# Side-chain replacements in a minibinder against a DUF2441 protein

Target, a DUF2441 domain-containing protein from Eubacteriales: MNTRYYHVVTERPMELNQVIVFDQAHPNGVANRVKRVLELKENQPEVEADLPAFDKMVLENLGHWSNVASRELMLEKVRKEDFSEFPSRMACLYVSASLEEAEKWAKHFIEIGRETFQIVALENEGNCFTGDAHNCWYECASEEEARKRAFHYWKVLDNGKNEDPVFETIIDGRICVVEVIKDFRDNE

Starting minibinder, 63 residues: MKLTNESIRLFWYSPGGDMKFKTSDGKKLNIFKSSKDDNKYKIEGSDIEYTVDEIVELLKKLS

Predicted structure:
Amino acid sequence: MNTRYYHVVTERPMELNQVIVFDQAHPNGVANRVKRVLELKENQPEVEADLPAFDKMVLENLGHWSNVASRELMLEKVRKEDFSEFPSRMACLYVSASLEEAEKWAKHFIEIGRETFQIVALENEGNCFTGDAHNCWYECASEEEARKRAFHYWKVLDNGKNEDPVFETIIDGRICVVEVIKDFRDNE
Amino acid sequence: MKLTNESIRLFWYSPGGDMKFKTSDGKKLNIFKSSKDDNKYKIEGSDIEYTVDEIVELLKKLS
């Protein structure tokens, strides 16, 4: 039995029957960005005109990108230690549990000008996790505080504690596009 | 769902660390939180720090 998820496609158009794999050997774009931020932070090469755009943005905004990387690394560390049954945020796809939720996100992305290609339905052979984005953080006073916040994020019983939660669902494993529900490019 | 201050703050928690915006002329811009001021946002390639209200107005003009 396969649970159906919905995804608002914002990076690259998807095709019916396309298969995407996320696992330890197949990290996602978040993992790649975190890795690159750490490399740039350590090496701190000169900002030159021929650097890739992402590299230049990171070097010019190291504080921001260091905070993002530190958050994701701590979330993954705690996951591996205490919540290994859940997907990694560094090897997953972000999805919605219902079509209605996906439609709300798609409308919002389009309204703010985020490039939005499609809404697709997905099925996966793997795991899922639904967390509250409000339990994430930007900066912590210490590694110990970050660890406590990461643990709080992964602990499912704590997700009901916020009055106005922003739920996010992540899935991993072998993910198949089982339907292209809407293609926003067809209106052009 | 309308473009609001809260909508912009919500995208702050993007795991990728930015919000991508496509202007009406097809250029791509990245918006992210200022590391210097919790209430400000930056646009890739610029030193200007914007309030949420300023980001909302800017996105409305560029869409």

In the starting complex, the binder's first helix lay against target W105, H108, F109 and I112, a largely aromatic and hydrophobic patch. The following loop reached target V30, R33, H64, R71 and Y94. The binder's first strand made a backbone hydrogen bond with target G113, and its second rested on target M57, N61 and H64. All structures and binding changes described here were computed, not measured.

## Step 1: L3I+W12K+K20P

The binder carrying L3I+W12K+K20P was predicted to outperform the starting design in binding, and became the running best. Binder I3 stayed against target I112, while K12 traded the tryptophan's packing on target Y138 for a backbone hydrogen bond. Binder P20 only grazed target I112, giving up both a salt bridge to target E11 and a like-charge approach to target R33. The pose also shifted, and no single replacement could be credited.

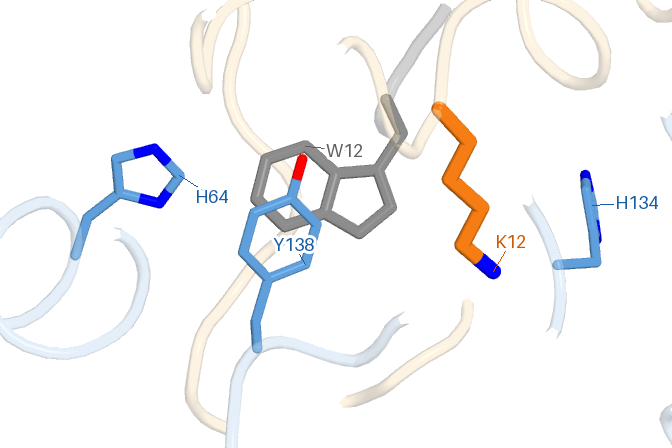
W12K, with the old side chain in gray, the new one in orange, and target H64, H134 and Y138 in blue. Dashes in these pictures mark polar contacts in a single prediction; a bond that most other predictions lack is treated as absent in the text.

## Step 2: D18S

D18S was tried, and modelled binding held about steady. Binder D18, in the first strand, had formed a salt bridge with target R33 and leaned on target W65. Serine kept the W65 contact and hydrogen-bonded to R33, suggesting that a neutral polar partner could serve that arginine about as well. The running best kept D18.

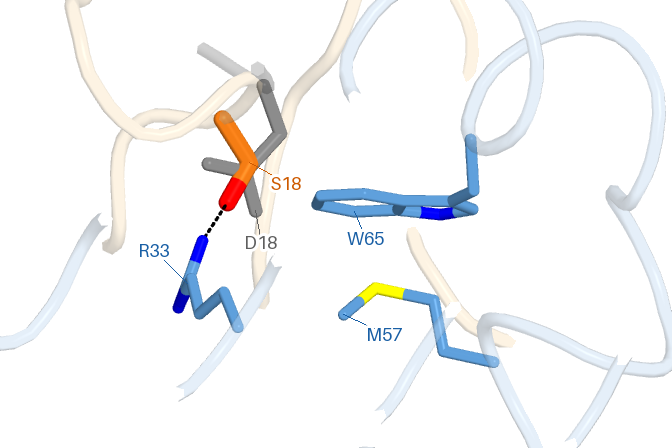
D18S beside target R33, M57 and W65.

## Step 3: L10R+F32Y+I48G

According to the prediction, L10R+F32Y+I48G made the binder worse at holding the target, and the set was dropped. Binder R10 gained a salt bridge to target E101 and a hydrogen bond to H108, but lost target V166 and brought its positive charge near target K104. Binder Y32 hydrogen-bonded to target N61 while losing the phenylalanine's packing on M57 and W65. Binder position 48 had no lasting target contact either way. The new polar bonds may not have repaid the lost hydrophobic packing, though the individual effects were not separated.

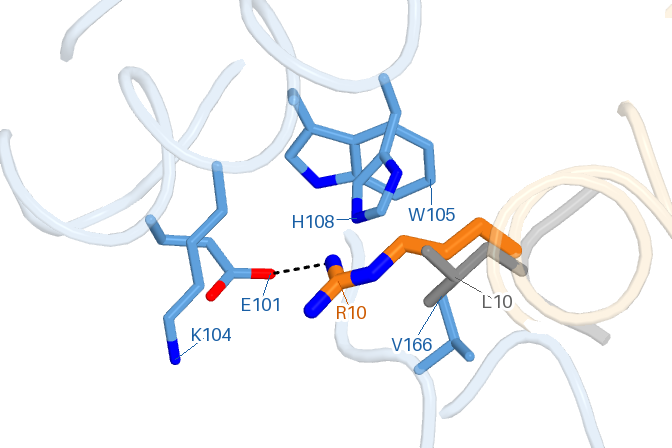
L10R among target E101, K104, W105, H108 and V166.

## Step 4: S35D

With S35D, the binder outperformed the running best in predicted binding, and the replacement was carried forward. The loop serine had only brushed target E139, whereas aspartate also lightly touched target G63, H64 and N67. Hydrogen bonds appeared from the binder's K33 backbone to target H64 and from binder K42 to target N61, so the gain may have come from better seating of this whole region.

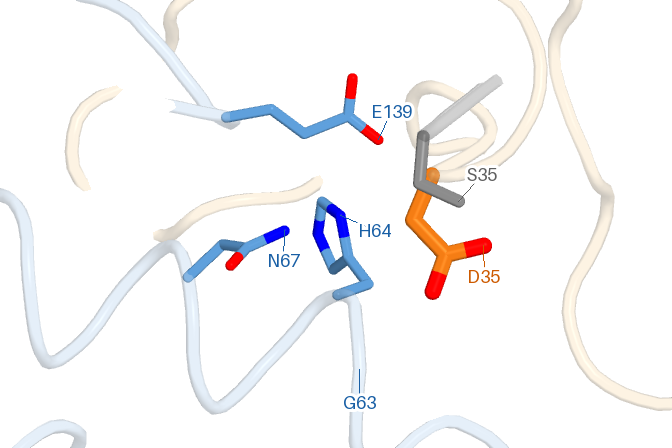
S35D near target G63, H64, N67 and E139.

## Step 5: S7A

When S7A was tried, computed binding dropped, so serine stayed. Both side chains, in the binder's first helix, made only marginal contact with target I112. Alanine removed a hydroxyl capable of hydrogen bonding, but the contacts did not explain the loss.

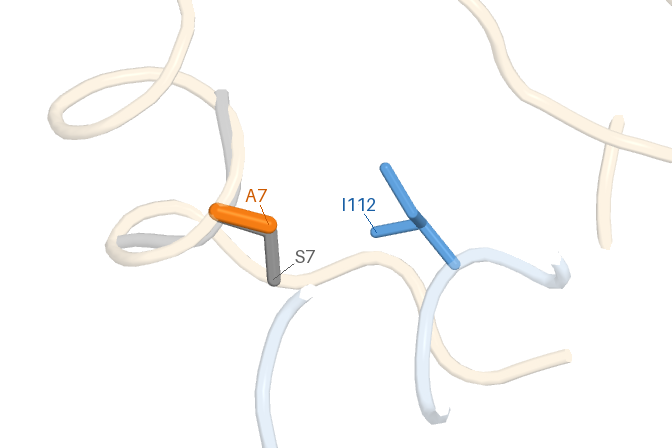
S7A next to target I112.

## Step 6: G16L

The prediction had G16L making the binder far worse at holding the target, and it was discarded. The loop glycine had offered a backbone hydrogen bond to target R33; leucine instead pressed against target V30, R33, V68 and E72. Binder Y13 and P15 gained contacts, but binder I3 left target I112, and binder R9 lost its hydrogen bonds to target H134 and D164. Making room for leucine probably displaced other parts of the interface.

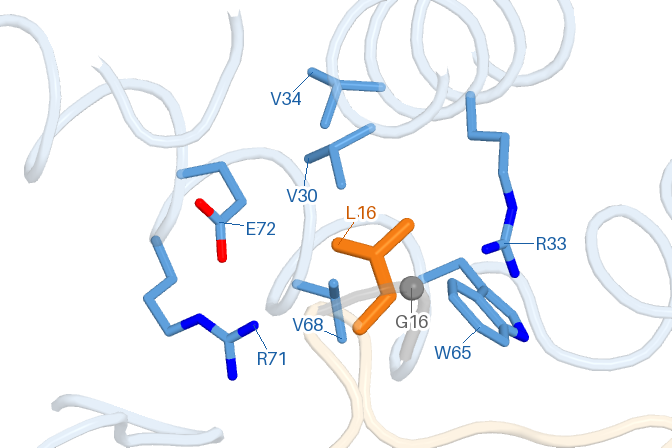
G16L among target V30, R33, V68 and E72.

## Step 7: I3L+P15R+D35S

The binder carrying I3L+P15R+D35S fell far below the running best in predicted binding and was not kept. It could not be placed reliably on the target, leaving its contacts unknown. Previously, binder I3 had rested on target I112, P15 on target Y94, and D35 lightly near target H64. Two replacements restored starting residues, which made the swap of a compact, rigid proline for a long, charged arginine a plausible suspect, but P15R was not tested alone.

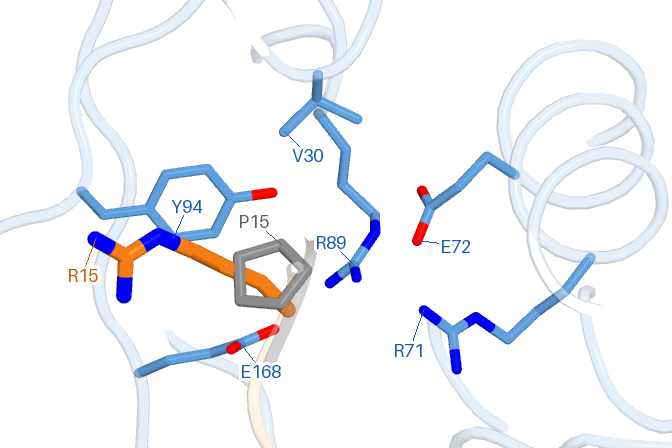
P15R with target V30, R71, R89 and Y94.

## Step 8: G17Y

G17Y was tried, and modelled binding dropped sharply, so glycine was retained. The backbone of binder G17 had hydrogen-bonded to target H64, while the tyrosine variant had no dependable binding position. The loop may have lacked room for a side chain here, or needed a backbone conformation that glycine adopts most easily.

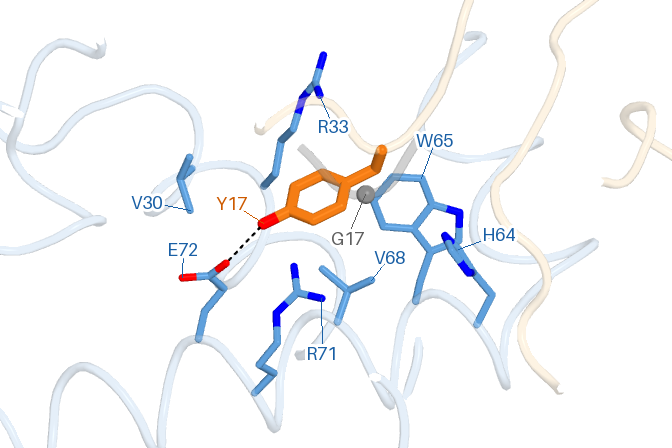
G17Y with target R33, H64, W65 and V68.

## Step 9: L10M+K22R+N30Q

According to the prediction, L10M+K22R+N30Q left the binder worse at holding the target, and none was adopted. Binder M10 met target W105, H108 and V166, as leucine had. Binder R22 preserved the backbone pairing with target I112 and the contact with G113, and binder Q30 still lay on target M57. These unchanged contacts neither explained the decline nor singled out a replacement.

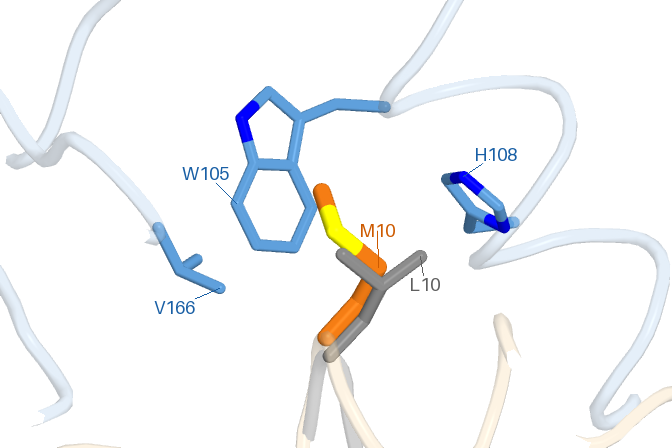
L10M beside target W105, H108 and V166.

## Step 10: G17N

Carrying G17N, the binder was predicted to bind far less well than the running best, and G17 again stayed. Where glycine had made its backbone hydrogen bond to target H64, asparagine yielded no trustworthy arrangement of the complex. A modest polar side chain thus fared like a large aromatic one, suggesting that glycine's minimal size or backbone freedom was what mattered.

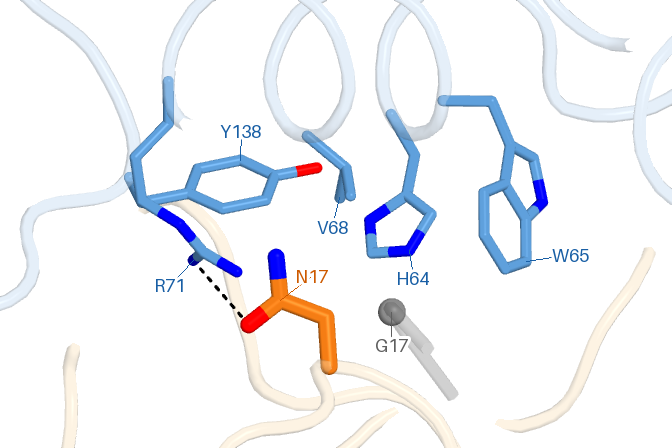
G17N with target H64, W65, V68, R71 and Y138.

## Step 11: F32E

When F32E was tried, computed binding fell steeply, and the replacement was rejected. Binder F32, on the second strand, had laid its ring against target M57, N61 and H64. The glutamate variant could not be positioned with confidence. A carboxylate is costly to remove from water and was probably a poor substitute for that broad nonpolar face.

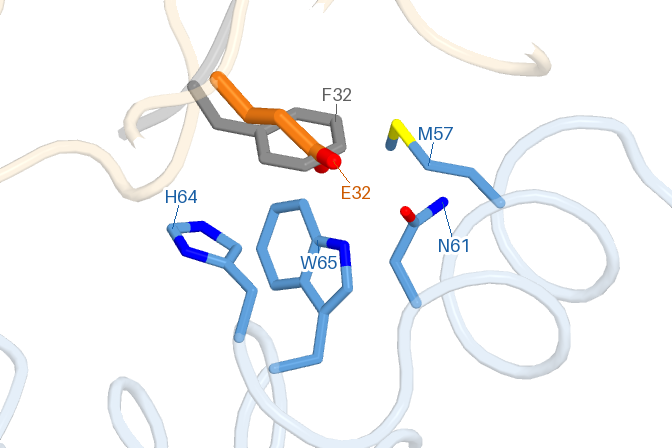
F32E laid onto the earlier design's pose, with target M57, N61, H64 and W65.

## Step 12: S34Q

By the prediction, S34Q made the binder far worse at holding the target, so it was set aside. The loop serine had skimmed target E139, and glutamine just reached target H64 and Y138. Farther away, binder M1 and M19 gained packing, but binder I3 lost target I112 and binder R9 lost its hydrogen bonds to target H134 and D164. The faint local contacts explained little; the longer side chain may have altered how the binder sat.

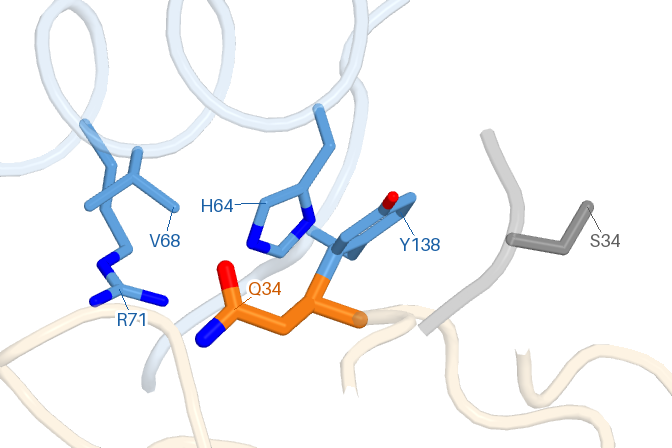
S34Q with the old binder laid onto the new pose, near target H64, V68, R71 and Y138.

## Step 13: F11V

The binder carrying F11V outperformed the running best in predicted binding and took its place. Binder F11 had packed against target W105, H108, F109 and I112, whereas valine made no persistent target contact. Binder M1 and I3 also left target I112, and binder R9 lost its bond to target H134. In exchange, binder M1 settled on target I110, and binder T4 formed backbone and side-chain hydrogen bonds to target E111. Removing the bulky ring may have let the first helix and N-terminus fit more favorably.

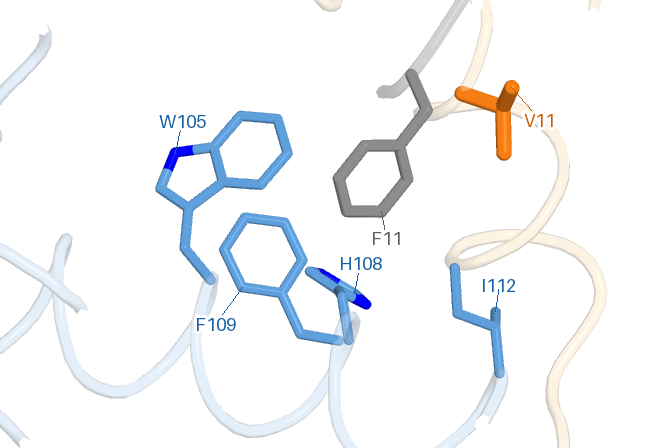
F11V with target W105, H108, F109 and I112.

## Step 14: S7H

S7H was tried, and modelled binding dropped, leaving the running best unchanged. By now, binder S7 hydrogen-bonded to target H108 and E111. Histidine kept the E111 bond and added packing on E111 and I112, but lost the H108 bond. Binder I3 and K22 regained contacts with target I112, while binder M1 lost target I110 and binder T4 lost its bonds to target E111. With alanine also predicted to be worse, the position appeared to favor a side chain both small and polar.

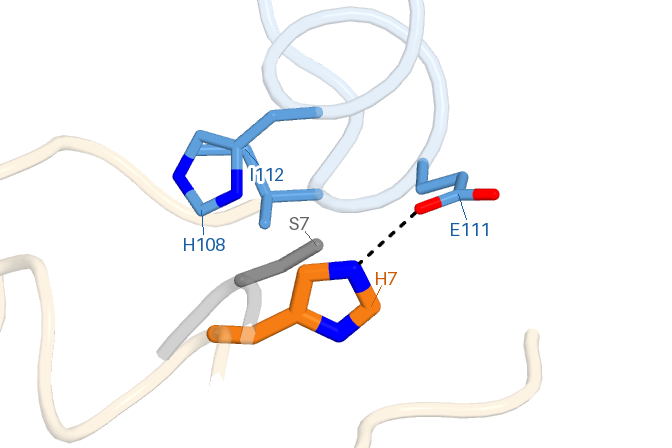
S7H beside target H108, E111 and I112.

## Step 15: M1R

According to the prediction, M1R made the binder no better or worse at holding the target, and M1 was kept. Methionine had lain against target I110 and E111. Arginine hydrogen-bonded to their backbones and still rested on E111, apparently an even trade at the end of the chain.

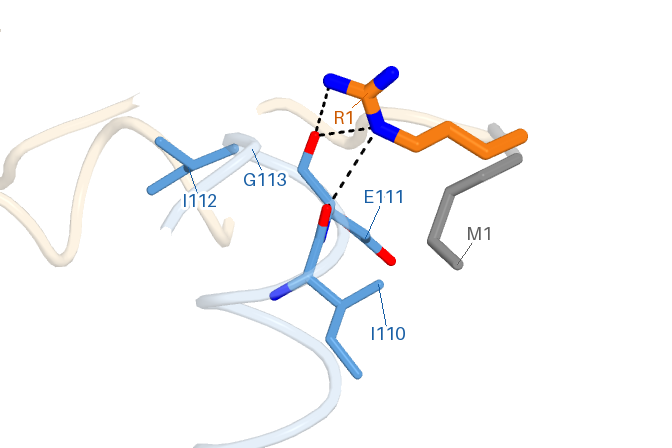
M1R near target I110, E111, I112 and G113.

## The final design

The best design overall came from step 13: MKITNESIRLVKYSPGGDMPFKTSDGKKLNIFKSDKDDNKYKIEGSDIEYTVDEIVELLKKLS

It carried L3I+F11V+W12K+K20P+S35D. Its predicted binding was far better than the starting design's, and its interface was modelled with confidence.

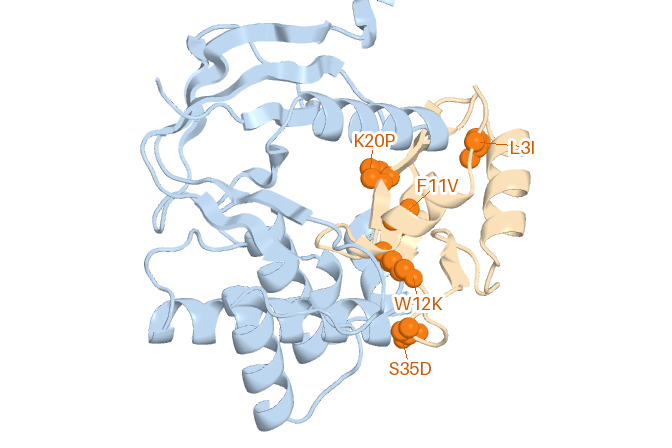
The final complex, with the target in pale blue, the binder in pale orange, and side chains that differ from the start as orange spheres.

## What this target wanted from a binder

The predictions favored a compact binder loop at P15, G16 and G17. In the final design, the proline lay against target V30 and Y94, and the glycine backbones hydrogen-bonded to target H64 and Y138. They also favored phenylalanine at binder position 32, over target M57, N61 and H64, with aspartate at 35. At binder position 18, either aspartate or serine suited target R33.

Along the first helix, the favored design placed binder L10 on target W105 and H108 and binder Y13 against target H134 and V166. Binder T4 and S7 supplied small hydroxyl partners for target E111, and valine was preferred to phenylalanine at binder position 11. In the first strand, binder K22 paired with the backbone of target G113 and formed a salt bridge with target E115.

The predictions argued against adding side chains at binder positions 16 and 17, and against glutamate at 32, glutamine at 34, and alanine or histidine at 7. Extra packing by a single residue was a poor guide: what appeared to count was whether a side chain let the rest of the interface sit well.